# Nanobody mutations against D-tyrosyl-tRNA(Tyr) deacylase

The target is D-tyrosyl-tRNA(Tyr) deacylase from Fluviispira.

Target sequence: MHDDDLLVRCVVQRATHAEVIIEGKSQGSFTKGLVILFGIGFQKSQPEIPETDVPVLLNKFYPTFEKLAEKLISLRIFNDNDGKMNLSVKDIKGGLYLISQFTLFADCKKGNRPSFTLSARPYLAKPLYELFFETLQKKAEENKVLSGIFAANMQVLFCNDGPVTLTIEAGVKGIL

Starting nanobody, numbered sequentially: EVQLVESGGGLVQAGGSLRLSCVASGITISDNPMAWYRQPPGNERDWVATIIGSVTLYADSVKGRFTVSRDNAKNTLYLQMNSLEPEDTATYYCWDLDADIWGQGTLVTVSS

The predicted pose of the binder on its target:
């Protein structure tokens, strides 16, 4: 199994008034919370992984996805009454928007056209994205968890509140 | 002795439905990652569906038509197959990913 180089890359933004629109149709909205851009890819090169190994890969990553979901929900980046970032999205009962973003694995080193060869192919990325969405929804309990549509052309509307932007990467062995 | 035994296969007309069962003995499958695979005649085995904890995931070719579930009291994994197509013709297998144990398979034939 040559899946040890597989990475999850998240760009997490503290947001107000978030909404995703696909072909003119809203996917839902929240007034305060996190917009999470979520990509699946490889650090060095993308190996050949048989389609029949997808369930094995999902099971292998599931513990990491549980840790990542808990981290995102517990991350203390919302201001308390003293203006200090001491509150989580759970504390403020905020929303979470999970948005598939394969371009987080763009290679921009050569020329002006980005390369996306490190981004996981859809047969791998889609089920991993779906597993993470379900895991996040379960861990979030009462918080609203919304998503876009994998590989859709999406209009992502929000104000970055701060701004506050974080990058989080995770591999098979956990958060990096 | 540890076994997974599939049942519920048979001949069905296109558009029809079947429910497959995978009964475990000698192990408890509750909370285990489980999967359904199928092997069409003359072809390689393909992934169909997976259940990990309470999360269910499906291959694109069956999404919206097939549903995986489990009944922990009966130590049984199910695959409900609706809107069957001739391309769904295959031997269907269940797999306990942690125990690395496969069933013997149950044949589903979908006639046009």

Every complex described here is a model, and every binding outcome is a prediction drawn from such models.

## I52V

Problem: In the binder's CDR2, Ile52 rests against target Leu58, Asn59 and Tyr62. What happens when it becomes valine?

Solution: Computed binding goes down, so Ile52 stays. Valine retains Asn59 and Tyr62 but loses Leu58, and binder Asp98 loses its hydrogen bond to Asn59. The shorter side chain probably underfills this spot.

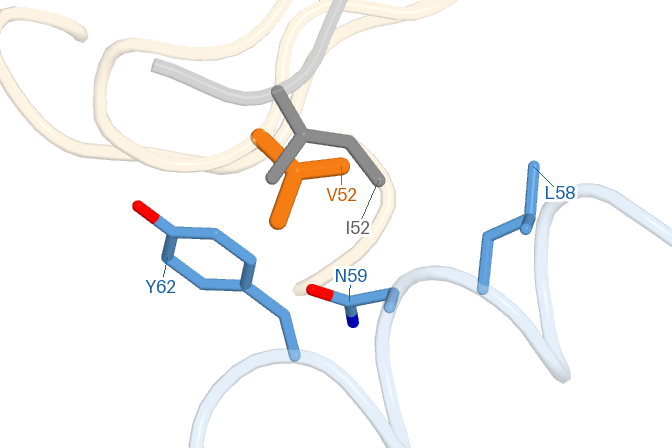
I52V beside target Leu58, Asn59 and Tyr62, with the old side chain gray, the new one orange and target residues blue. In every panel, a dashed line is a polar contact in that particular model; the description keeps to bonds found in a majority of the models.

## P33T

Problem: Binder Pro33, in CDR1, lies against target Asn59. How does threonine compare?

Solution: This mutant is expected to be a stronger binder and becomes the parent sequence. Thr33 keeps the contact and adds a hydrogen bond to Asn59. Its hydroxyl, which proline lacks, likely suits the target's polar amide.

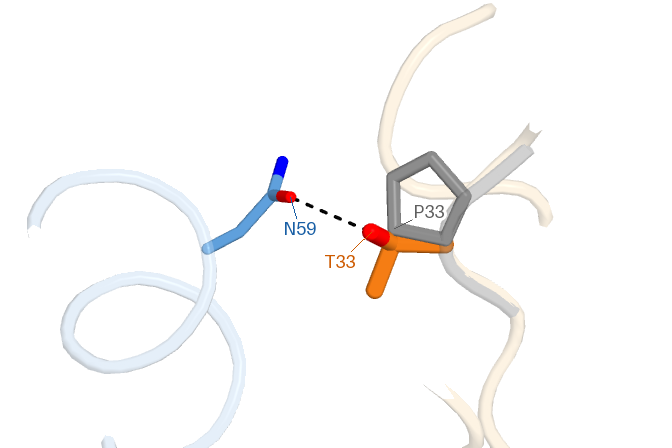
P33T with target Asn59.

## T50L

Problem: Thr50, in the binder's CDR2, touches target Pro55. What does leucine do here?

Solution: Computed binding goes up, and Leu50 joins the parent sequence. It reaches target Leu58 as well as Pro55, although binder Leu57 gives up its own contact with Leu58. A larger nonpolar side chain probably covers this hydrophobic patch better.

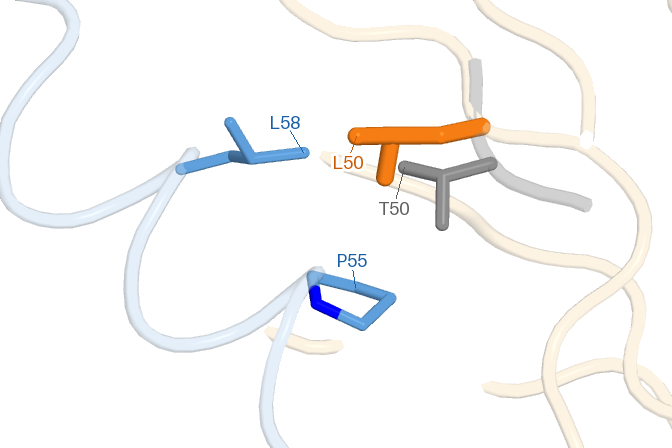
T50L with target Pro55 and Leu58.

## G53Y

Problem: Binder Gly53, in CDR2, only grazes target Tyr62. Does a tyrosine ring change the prediction?

Solution: Computed binding holds about level, so glycine stays. Tyr53 settles against Tyr62, but binder Val55 loses target Leu131. The gain and loss may cancel.

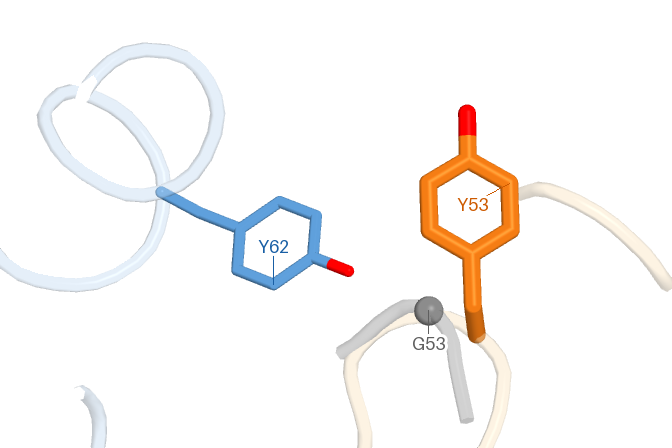
G53Y with target Tyr62.

## S54N

Problem: Ser54, in the binder's CDR2, leans on target Lys138 and makes a backbone hydrogen bond with it. What follows from asparagine?

Solution: The mutant is expected to bind about as well, and Ser54 remains. Asparagine preserves both interactions, so its amide appears to add little.

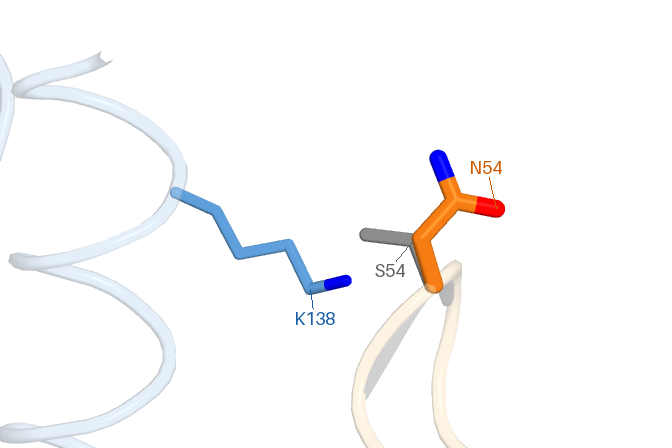
S54N with target Lys138.

## I52L+V55F

Problem: In this parent sequence, Ile52 contacts target Asn59 and Tyr62, while its CDR2 neighbour Val55 meets target Leu131 and Glu134. How do leucine and phenylalanine fare in their places?

Solution: A weaker binder is expected, and neither mutation is kept. Leu52 trades Asn59 for Leu131. Phe55 adds target Glu130, which binder Leu57 stops touching. The new shapes may disturb the loop's fit, but their effects cannot be separated.

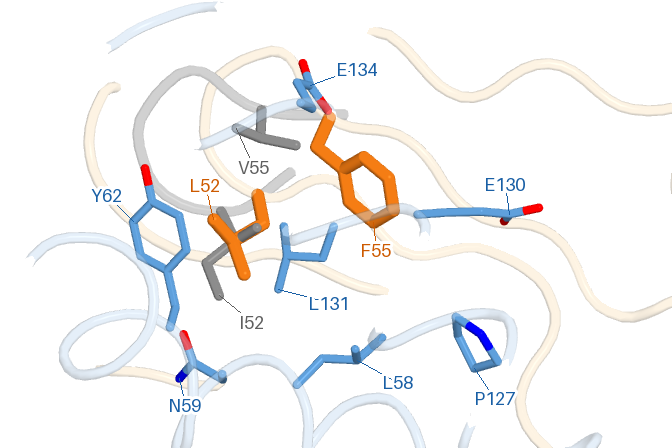
I52L+V55F with target Asn59, Tyr62, Glu130, Leu131 and Glu134.

## L50H+V55E

Problem: Binder Leu50 covers target Pro55 and Leu58, and binder Val55 touches target Leu131 and Glu134. What if they become histidine and glutamate, respectively?

Solution: Computed binding goes down sharply, and the pair is discarded. The model finds no reliable placement for the binder, so the new contacts are unknown. Histidine may be too polar for its patch, and glutamate may repel Glu134. Either or both could be responsible.

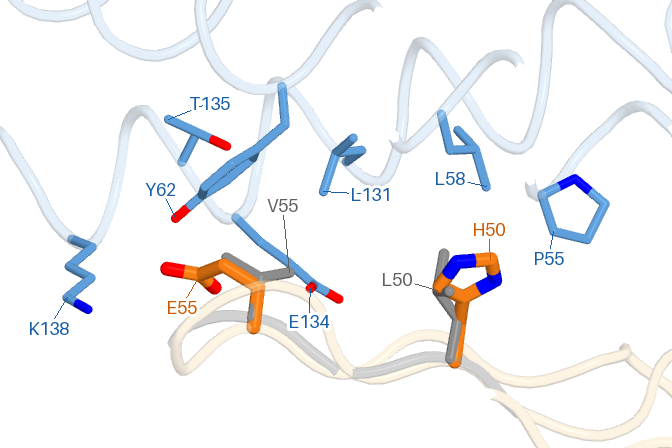
L50H+V55E with target Pro55, Leu58, Leu131 and Glu134.

## S54M

Problem: Binder Ser54 has its contact and backbone hydrogen bond with target Lys138. How does the longer, nonpolar methionine compare?

Solution: Computed binding is essentially unchanged, and serine stays. Met54 lies against Lys138 without the hydrogen bond, suggesting that this bond is dispensable.

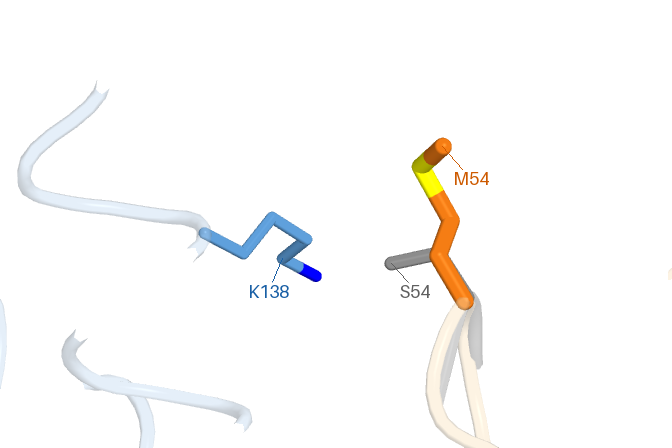
S54M with target Lys138.

## L57K

Problem: Leu57, in the binder's CDR2, sits against target Glu130 and Leu131. What happens with a positively charged lysine?

Solution: The mutant is expected to be a weaker binder, so leucine remains. Lys57 forms a salt bridge with Glu130 but gives up leucine's packing, and binder Asp60 loses its salt bridge to target Lys126. An exposed ion pair probably cannot repay those losses.

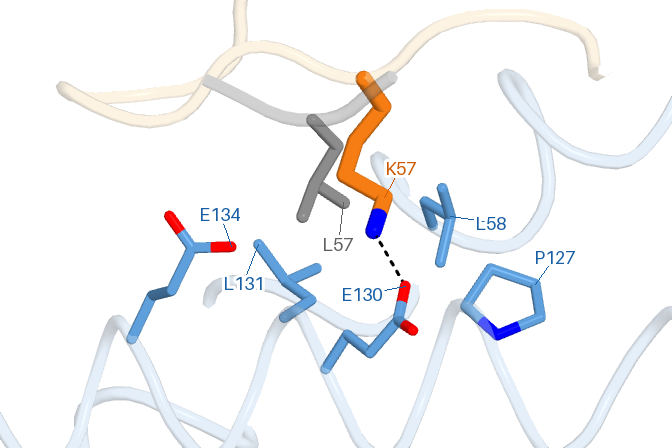
L57K with target Glu130 and Leu131.

## I52G

Problem: Binder Ile52 nestles against target Asn59 and Tyr62. What is the effect of glycine, which has no side chain?

Solution: Computed binding goes down steeply, and Ile52 is retained. No dependable complex emerges. As with valine, lost bulk is a likely cause, and glycine may also loosen the loop.

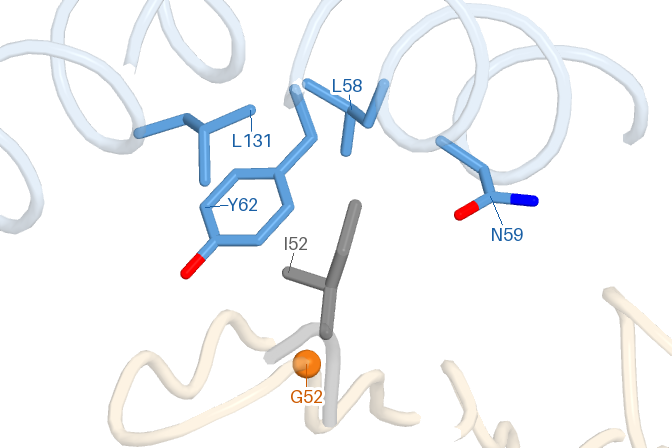
I52G with target Leu58, Asn59, Tyr62 and Leu131.

## D98T

Problem: Asp98, in the binder's CDR3, hydrogen-bonds to target Asn59. How does threonine do?

Solution: About the same binding is expected, and the parent sequence stands. Thr98 makes no lasting target contact, but binder Leu97 now touches Asn59, perhaps making up for the missing bond.

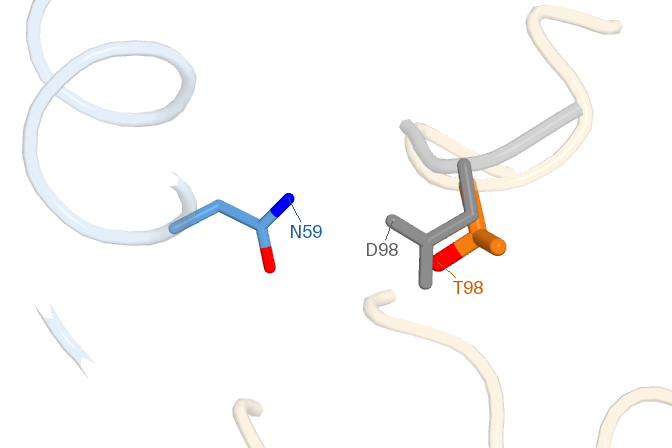
D98T with target Asn59.

## D98S

Problem: What if binder Asp98, with its hydrogen bond to target Asn59, becomes the smaller serine?

Solution: Computed binding hardly moves, so aspartate stays. Ser98 also has no stable hold on the target, and binder Leu97 again meets Asn59. The aspartate's bond seems replaceable.

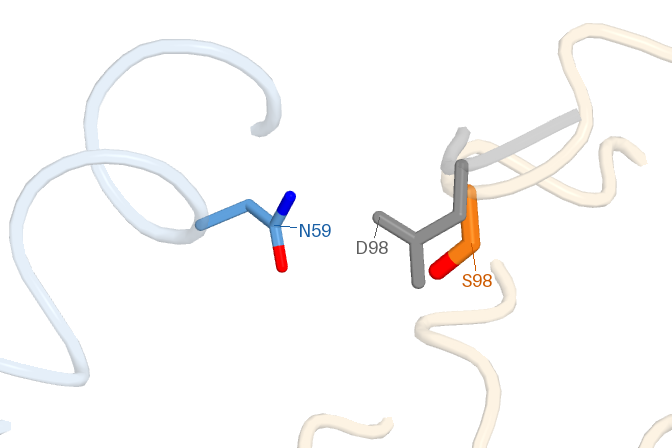
D98S with target Asn59.

## S54T

Problem: Threonine adds a methyl group to binder Ser54, the residue touching and hydrogen-bonding to target Lys138. Does that matter?

Solution: The mutant is expected to bind much like the parent sequence and is not adopted. Thr54 keeps the contact but drops the backbone hydrogen bond, apparently at little cost.

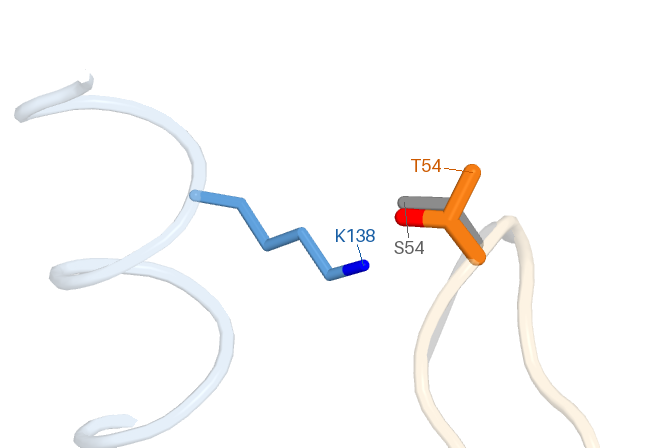
S54T with target Lys138.

## S54Q

Problem: What if glutamine replaces binder Ser54 at its contact and backbone bond with target Lys138?

Solution: Computed binding stays roughly where it was, and serine remains. Gln54 merely brushes target Tyr62 and Lys138. Since even this is tolerated, the position probably contributes little.

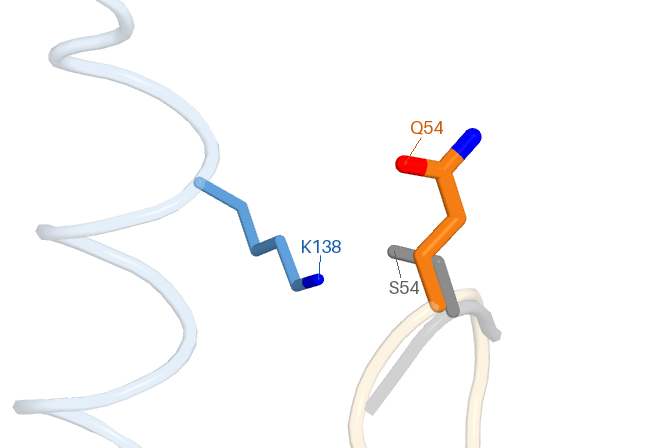
S54Q with target Lys138.

## V55I+L57I

Problem: Binder Val55 contacts target Leu131 and Glu134, and binder Leu57 contacts target Glu130 and Leu131. What happens when both become isoleucine?

Solution: The mutant is expected to be a stronger binder and becomes the parent sequence. The old contacts survive, while Ile55 adds target Tyr62 and Thr135, and Ile57 adds target Leu58 and Pro127. Binder Asp60 also settles against target Lys126. Fuller packing across the target's helices is the likely reason, though neither mutation can be credited alone.

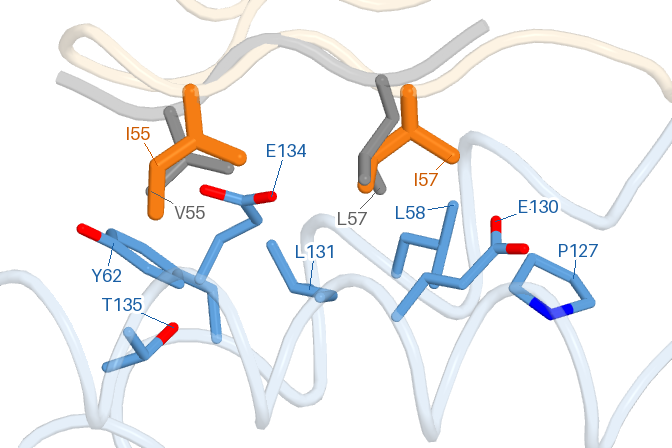
V55I+L57I with target Leu58, Tyr62, Pro127, Glu130, Leu131, Glu134 and Thr135.

## I52Y+D98I

Problem: Binder Ile52 touches target Asn59 and Tyr62, and binder Asp98 hydrogen-bonds to Asn59. How do tyrosine at 52 and isoleucine at 98 fare?

Solution: A far weaker binder is expected, and both mutations are dropped. The binding arrangement is too uncertain to read contacts from. Crowding by tyrosine is plausible, given how sensitive position 52 has been, but Ile98 is untested on its own.

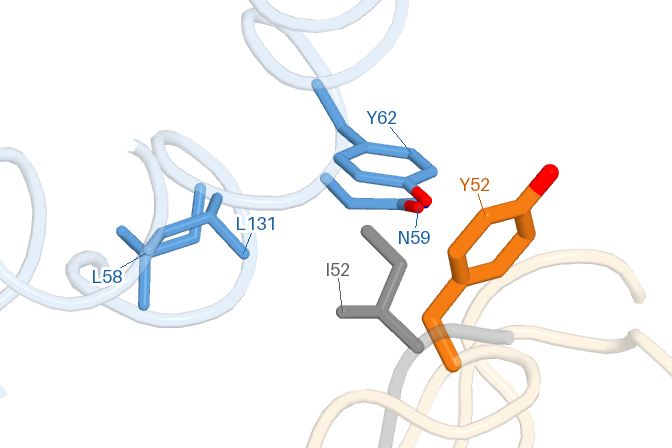
I52Y in the mutant, overlaid on the parent sequence's pose, with target Leu58, Asn59, Tyr62 and Leu131.

## T33F+D98E

Problem: Binder Thr33 lies against target Asn59, and both it and binder Asp98 hydrogen-bond to that residue. What follows from phenylalanine at 33 and glutamate at 98?

Solution: Computed binding goes down, so the parent sequence is kept. Phe33 spreads over target Pro55, Leu58 and Asn59 but forms no hydrogen bond, and Glu98 finds no steady partner. Losing both bonds to Asn59 may outweigh the extra packing, although the mutations are not tested separately.

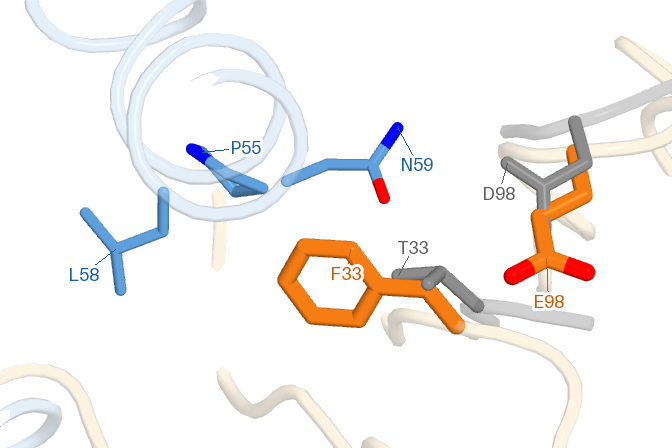
T33F+D98E with target Pro55, Leu58 and Asn59.

## What the target wants from a binder

The best design carries P33T+T50L+V55I+L57I. It is expected to be a far stronger binder than the starting nanobody, and its interface is modelled with confidence.

Final sequence: EVQLVESGGGLVQAGGSLRLSCVASGITISDNTMAWYRQPPGNERDWVALIIGSITIYADSVKGRFTVSRDNAKNTLYLQMNSLEPEDTATYYCWDLDADIWGQGTLVTVSS

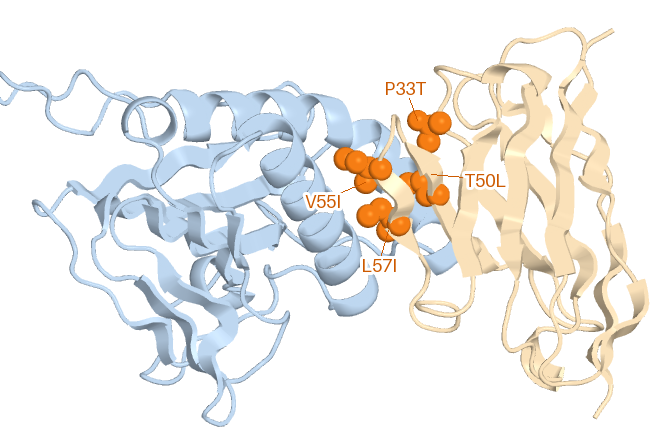
The final complex, with the target pale blue, the binder pale orange and side chains that differ from the start as orange spheres.

The predictions favor medium-sized, branched, nonpolar side chains in the binder's CDR2, set against the target's helices. Leu50 covers target Pro55 and Leu58, and Ile52 fits against target Asn59 and Tyr62. Ile55 and Ile57 flank target Leu131 and extend to Tyr62 and Leu58, respectively. In CDR1, the models favor the small, hydrogen-bonding Thr33 facing target Asn59.

Unmutated binder residues complete the modelled interface. Framework Tyr37 and Trp47 and CDR3 Trp95 and Leu97 cover the target from Glu51 to Val56, with Tyr37 hydrogen-bonding to the backbone of target Thr52. Binder Asp60 and Lys63 form salt bridges with target Lys126 and Glu130, respectively.

Binder position 54 tolerates every substitution tried, 53 accepts tyrosine, and 98 accepts serine or threonine, all without predicted gain. The predictions argue against shrinking Ile52 or trading the packing at 57 for a salt bridge. More tentatively, since these changes come in pairs, they discourage aromatic rings at binder positions 33, 52 and 55, polar or charged residues at 50 and 55, and giving up both hydrogen bonds to target Asn59.